Student: How does a small helical binder cover a surface where greasy side chains lie among amides and charges, without burying polar groups unpaired? The target is the LPS-assembly lipoprotein LptE from Gammaproteobacteria, and the minibinder has 67 residues.

Target: MNHVTRYGKCELSVKRVHRNLFLWGLLFSLLTACGFQFRGHCVFSLPIQTLSLESKQPDNSFSKALKQALEAAGVHVSSNTTAPVRLQILSQQFTRTMTSLGNAGQTTTYLLTYAISFQVIDCHHHVLLAPQPIQATRTFSMTSNQLLGDLNTENDLSDRMQQDVIQQLLIRLASKKLHQQLRYSTCSP

Starting binder: SEEEAILRRITTILEKLQKSDLSYEVKKDILRQIIEILERMGGEEAEELYDIAHVLLALAEYFERNQ

Backbone model:
Amino acid sequence: MNHVTRYGKCELSVKRVHRNLFLWGLLFSLLTACGFQFRGHCVFSLPIQTLSLESKQPDNSFSKALKQALEAAGVHVSSNTTAPVRLQILSQQFTRTMTSLGNAGQTTTYLLTYAISFQVIDCHHHVLLAPQPIQATRTFSMTSNQLLGDLNTENDLSDRMQQDVIQQLLIRLASKKLHQQLRYSTCSP
Amino acid sequence: SEEEAILRRITTILEKLQKSDLSYEVKKDILRQIIEILERMGGEEAEELYDIAHVLLALAEYFERNQ
């Protein structure tokens, strides 16, 4: 082994090895350059470990999907009204609004909107998050001679809009405001 | 401050990721990089963004499995 030969190999022509070493070196350098602060063995968790999900339509697809998403994010969804946190879905609406009219064989355009309103209260009915809306919107185009394909596309958009609303809701549950309000709650988990 | 500017950039990236049509694999990769950056930062805002990034990562994994 020559030290020059090893460096020369890295300098001369093994560009694939140099590229990989450069990428790993850059990544490692970013890790050390930011100053090292351990967060310890912090397992991620929302500030809420257990909640009660309350909806006027608890068996609809949104409520089921929301429950599953909460559980995937590490939140236990309880049916017990004594839960320290109660997530209430106050309203839920899907609308389809025509934005341009197509003639026969031409495209008609729609605005799809999926909107909910929710609040978060504690076991004593104190408001932790005031009622607030969440919505997702998509544009959708329909051609009169492709109805079955257009319906499948609308169903795919609807599913993605539901996922978007659920994602926004969980972000609101991770908010600093809710975390601070929970510190003042007298409810025990 | 420089830390506040980094946190503002991360906030913007997270907001754009939520609305993007990127694949779940690309979203997960970006989110993992953001989490690594946030792990090295202290402060209440960095902790909030860390939790949000983890929520987004968990949801991306869940939605990918349940397509």

Tutor: We can compare each mutant with the working design, meaning the best one so far. All structures and outcomes here are computed, and none has been confirmed by experiment.

Student: Take L38D/R40V/E44Y. Binder L38 and R40, in helix 2, make no consistent target contact, while E44 in helix 3 forms a salt bridge with target K176 and a hydrogen bond to target Q180. Is complex formation predicted to be favoured or disfavoured?

Tutor: Disfavoured, so we keep the starting design. The mutant cannot be placed reliably on the target. Losing the salt bridge may hurt, as may charging a leucine position that could support the fold, but the effects cannot be separated.

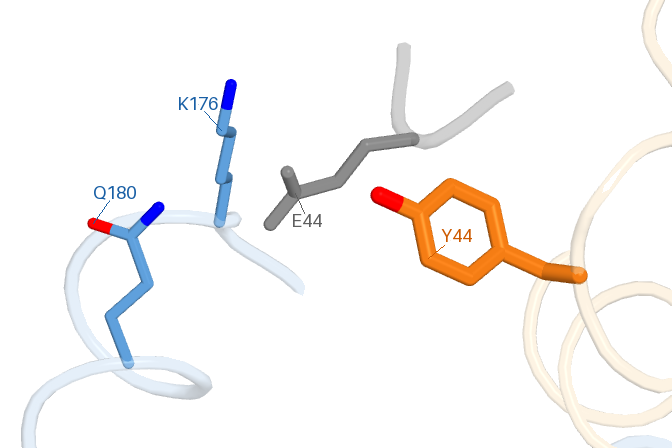
E44Y is overlaid on the earlier pose near target K176 and Q180, with the old side chain gray, the new one orange and target residues blue. Dashes in these pictures mark polar contacts in a single prediction; a bond that most other predictions lack is treated as absent in the text.

Student: In R40D/E48V/D51W, binder E48 in helix 3 originally lies against target S175 and K176 and hydrogen-bonds to the latter's backbone. Nearby D51 grazes target F44, S45 and A174. Is predicted binding tighter or looser?

Tutor: Looser, and the mutant is dropped. Its bound arrangement is uncertain. Valine cannot supply glutamate's hydrogen bond, and tryptophan may crowd the target, though any of the mutations could be responsible.

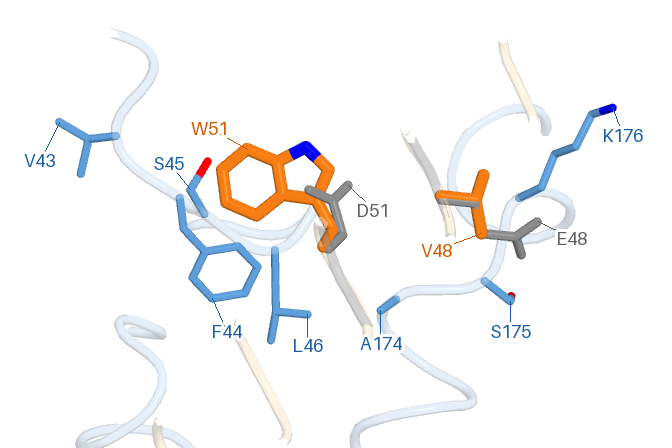
E48V/D51W is overlaid on the earlier pose near target F44, S45, A174, S175 and K176.

Student: Binder V55, midway along helix 3, nestles against target F44, L46 and L170. Does R40K/V55P leave binding unchanged?

Tutor: No, predicted binding goes down, with no convincing complex, so we discard it. Lysine preserves the charge at 40, which makes proline the likelier cause. Lacking a backbone amide hydrogen, it could distort the helix just where it meets this hydrophobic patch.

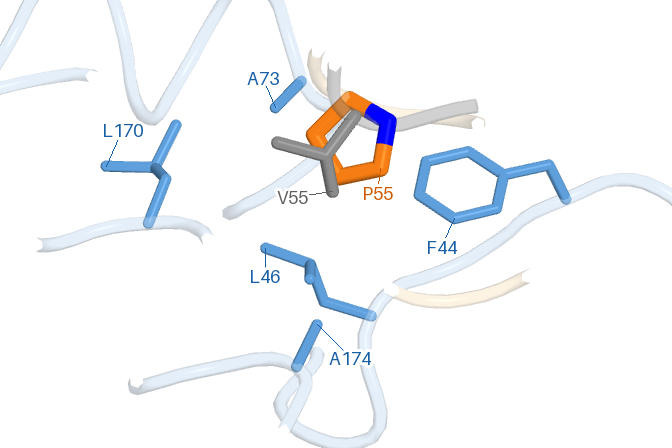
V55P is overlaid on the earlier pose beside target F44, L46 and L170.

Student: D51N alone alters the aspartate that skims target F44, S45 and A174. How would you characterise its impact on the bound state?

Tutor: The modelled bound state is stabilised, and D51N enters the working design. The binder shifts, and N51 rests against target F44. Asparagine is similar in size but neutral, so it probably costs less to withdraw from water beside an aromatic ring.

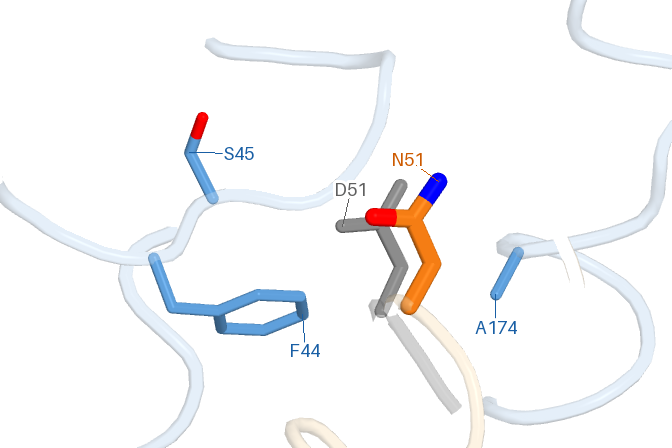
D51N is shown with target F44, S45 and A174.

Student: Binder E39 in helix 2 just brushes target R39. How would E39Y change engagement?

Tutor: It greatly weakens predicted engagement, so E39 stays. No dependable pose emerges, and such a faint contact hardly explains the loss. Longer-range attraction between glutamate and arginine is one possibility.

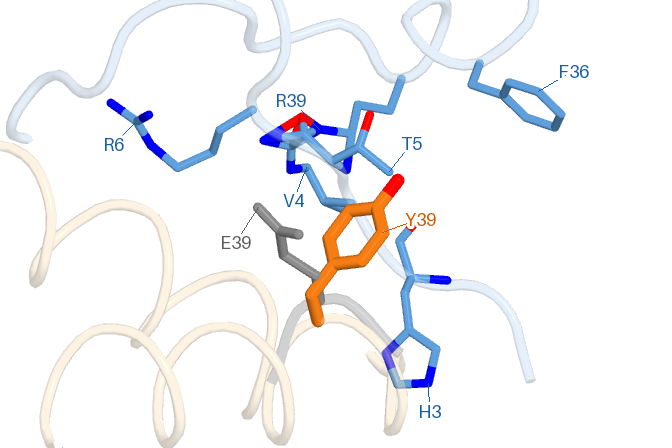
E39Y is overlaid on the earlier pose near target residues including R6, F36 and R39.

Student: Binder R40 still has no regular partner on the target. Is complex formation favoured or disfavoured by R40S?

Tutor: Neither; predicted formation is about the same, and we retain R40. The pose moves, but serine finds no lasting partner either, suggesting that this side chain contributes little.

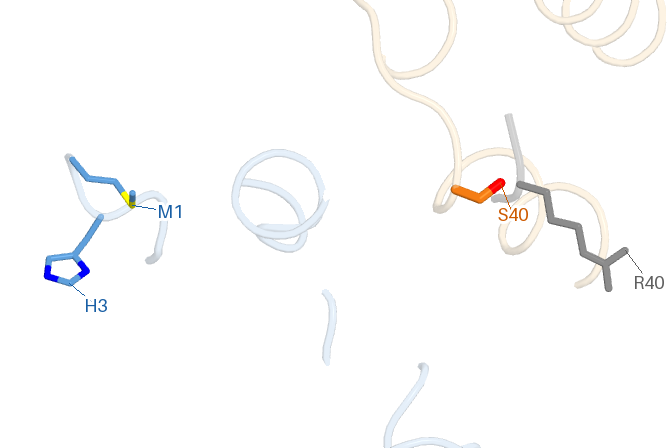
R40S is shown with target M1 and H3.

Student: Y24T/R40Q also changes binder Y24 in helix 2, which hydrogen-bonds to target Q163. Tighter or looser?

Tutor: Neither, really, in the prediction, and we adopt neither mutation. The binder repositions, with neither new residue consistently reaching the target. The tyrosine's hydrogen bond appears dispensable in this setting.

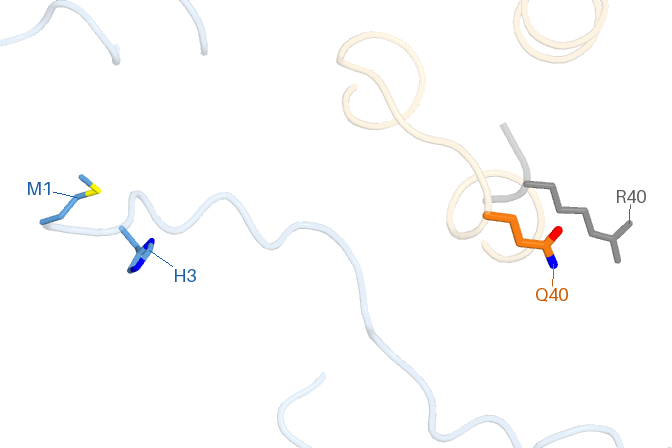
R40Q is shown with target M1 and H3.

Student: In helix 3, binder H54 leans on target F44, and binder F63 on target Q163. Does H54G/F63Y leave binding unchanged?

Tutor: No, predicted binding goes up sharply, and both join the working design. G54 only grazes target S45, while Y63 still lies against target Q163. Binder Y50 gains packing with target V43, and binder Y62 loses it with target A69. Removing histidine may let the helix settle better, and tyrosine's hydroxyl may suit polar surroundings, but neither mutation can be credited alone.

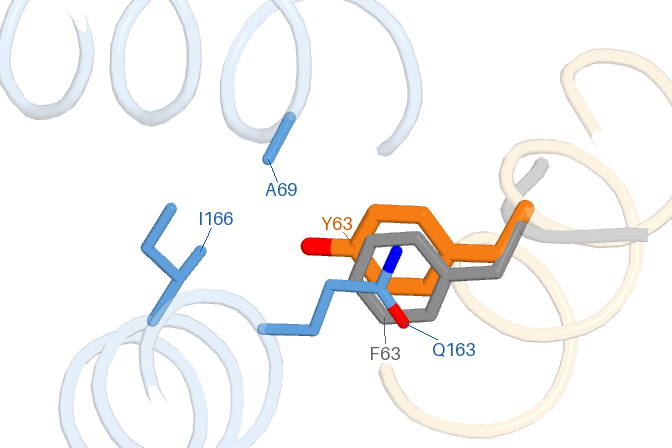
F63Y is shown with target A69, Q163 and I166.

Student: Binder L38 now lightly touches target R39. What does L38N do to the bound state?

Tutor: The computed bound state is destabilised, so leucine stays. The binder moves, bringing N38 just within reach of target R19, N20 and L23. Helix 1 picks up target F44 and L26, but binder Q18 loses target Q167 and I171, and binder E44 loses its packing with target K176. Leucine may help hold the helices in a shape suited to the original site.

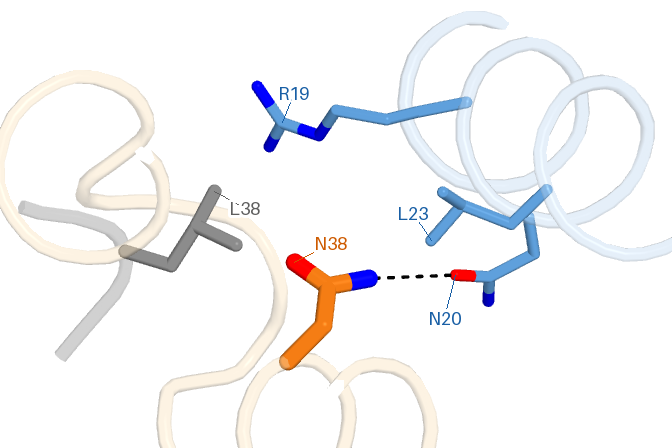
L38N is shown near target R19, N20 and L23, with the old binder overlaid on the new pose.

Student: Consider E39Q/M41E/E48G. Binder E39 skims target R39, loop residue M41 makes a backbone hydrogen bond to that arginine, and E48 holds target S175 and K176. How would engagement change?

Tutor: It is predicted to weaken greatly, leaving no trustworthy pose, and the mutant is set aside. Glycine removes the side chain that bonds to the target's backbone, and a charge replacing methionine could disturb the binder's packing. Their shares are unknown.

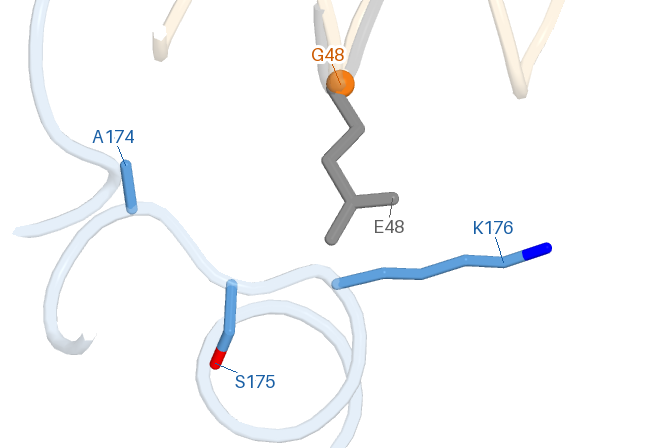
E48G is overlaid on the earlier pose near target A174, S175 and K176.

Student: For L31Y/G42S/E45D, binder L31 in helix 2 and E45 in helix 3 lack persistent target contacts, and loop residue G42 brushes target R39. Is complex formation favoured or disfavoured?

Tutor: Favoured in the prediction, and all three are carried forward. In a shifted pose, D45 forms a salt bridge with target K176, while Y31 and S42 have no steady partners. Binder E44 regains its hydrogen bond to target Q180, though Q18 loses a backbone bond to target Q167 and Y50 leaves target V43. The shorter acid may meet the lysine better, but its effect is not isolated.

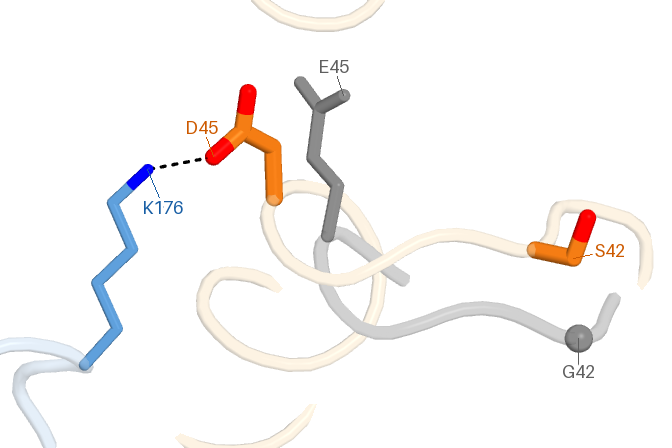
E45D and G42S are shown with target K176.

Student: So binder E44 and D45 flank target K176, with E44 also bonded to target Q180, and binder G54 now grazes target F44. Tighter or looser after E44A/D45Q/G54K?

Tutor: Predicted binding is looser, and the working design stands. A44 scarcely reaches target K176, Q45 loses the salt bridge, and K54 only brushes target C42. Binder V55 also comes away from target F44. Removing the acids is a plausible cause, although lysine at 54 may contribute.

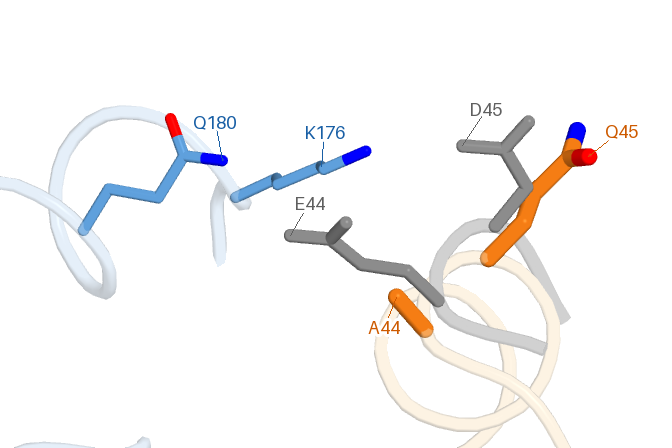
E44A/D45Q is shown with target K176 and Q180.

Student: Binder L14 and L17 in helix 1 and I34 in helix 2 have no sustained contact with the target. Does L14I/L17V/I34L leave binding unchanged?

Tutor: No, predicted binding goes up, and this becomes the working design. The new residues also stay off the interface. However, binder Q18 gains a hydrogen bond to target D164 and packing with target Q167, and binder Y24 hydrogen-bonds to that same glutamine. Repacking within the binder may position these polar groups better.

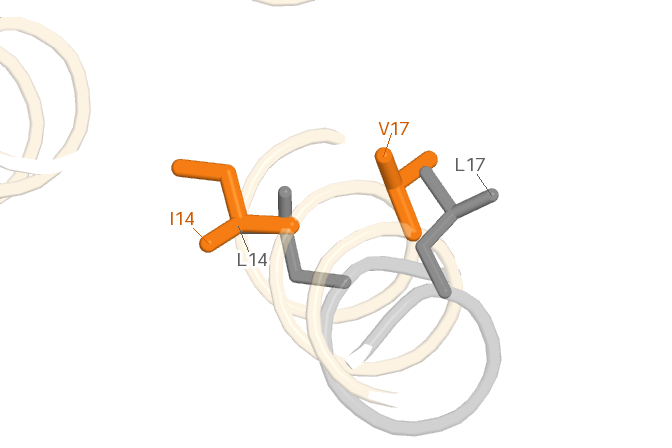
L14I/L17V is shown, with no target residue close enough to draw.

Student: What about L38Y/M41L/Y62M? Binder L38 now makes a backbone hydrogen bond to target R39, which M41 skims. Binder Y62 in helix 3 hydrogen-bonds to target Q68 and rests on it and A72. How is the bound state affected?

Tutor: It is strongly destabilised in the model, so none is kept. Y38 and L41 lose touch with the target. M62 lies against target Q68, A69 and A72 without the hydrogen bond, and binder Y24 loses its bond to target Q167. Greasy contact may not replace those polar interactions, though altered internal packing could also matter.

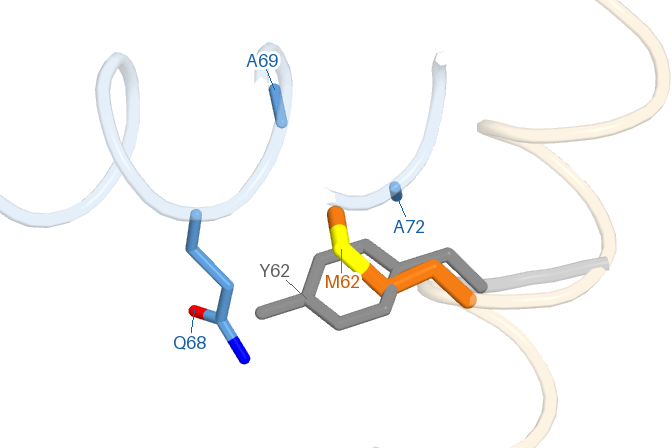
Y62M is shown with target Q68, A69 and A72.

Student: Along helix 3, binder G54 brushes target F44, L59 sits against target A69, Q167 and L170, and Y63 covers target Q163 and Q167. How would G54R/L59I/Y63R change engagement?

Tutor: It severely weakens computed engagement, and we reject it. Without a credible pose, reasons are tentative. Isoleucine branches closer to the backbone and may fit leucine's space poorly, while the arginines add charge and remove an aromatic face.

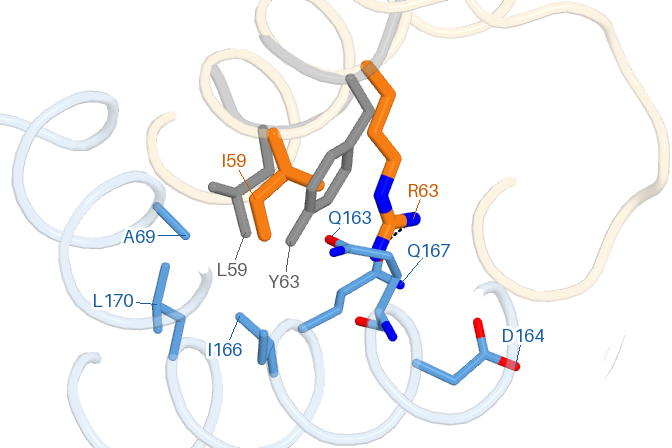
L59I/Y63R is shown with target A69, Q163, Q167 and L170.

Student: In the same helix, binder E47 grazes target R39, E48 still holds target S175 and K176, and E61 has no stable partner. Is complex formation favoured or disfavoured by E47W/E48R/E61R?

Tutor: Strongly disfavoured in the prediction, with no well-defined complex, so the glutamates stay. Arginine at 48 could be repelled by target K176, and the whole binder becomes much less negative beside a site bearing basic residues.

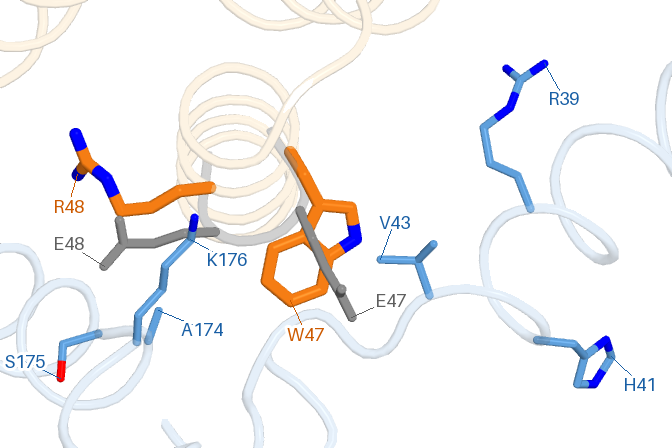
E47W/E48R is shown with target R39, V43, S175 and K176.

Student: V55P/E61Y/Y62P replaces that unpartnered glutamate, the valine on target F44, L46 and L170, and the tyrosine on target Q68 and A72. Tighter or looser?

Tutor: Predicted binding is far looser, and the mutant is dropped. Its placement is unresolved. Two prolines would probably disrupt the main binding helix, besides removing side chains that cover the target.

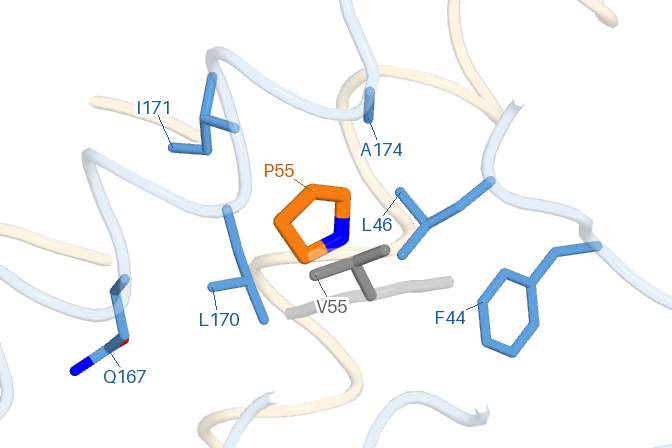
V55P is overlaid on the earlier pose near target F44, L46, L170 and I171.

Student: Which design comes out best overall?

Tutor: The one carrying L14I/L17V/L31Y/I34L/G42S/E45D/D51N/H54G/F63Y. It is predicted to bind far better than the start, with a confidently modelled interface.

Final binder: SEEEAILRRITTIIEKVQKSDLSYEVKKDIYRQLIEILERMSGEDAEELYNIAGVLLALAEYYERNQ

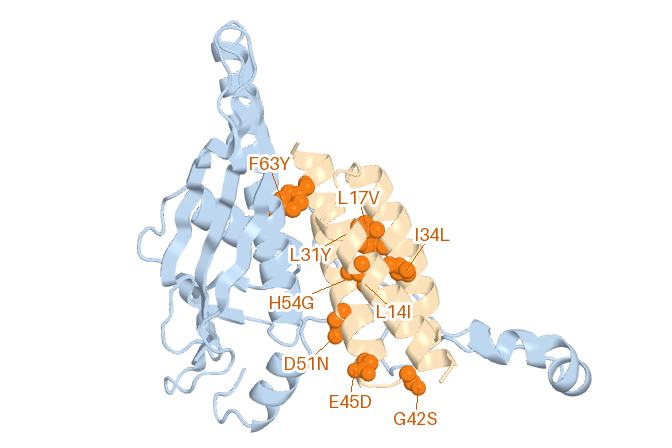
The final complex shows the target in pale blue and the binder in pale orange, with side chains that differ from the start as orange spheres.

Student: What does this target want from a binder?

Tutor: The predictions favour an unbroken helix 3 with a hydrophobic centre. Binder I52, V55, L56 and L59 cover target F44, L46, A69, L170 and I171. Beside them, neutral asparagine is preferred to aspartate at 51, and it ends up hydrogen-bonded to the backbone of target S45, while binder Y50 lies on target R39, V43 and F44. Glycine at 54 and tyrosine at 63 are favoured as a pair.

Around that centre, the predictions favour polar partners. Acids at binder 44, 45 and 48 gather around target K176, binder Y62 bonds to target Q68, and binder D21 pairs with target R138. Binder Q18 and Y24 reach target Q163, D164 and Q167, apparently helped by conservative hydrophobic changes away from the interface, although Y24 seems replaceable in an earlier setting. Position 40 tolerates serine or glutamine.

The predictions argue against asparagine at binder 38 and tyrosine at 39. With less certainty, because those mutations come in groups, they also argue against prolines in helix 3, added positive charge along it, and removing the acids that face target K176.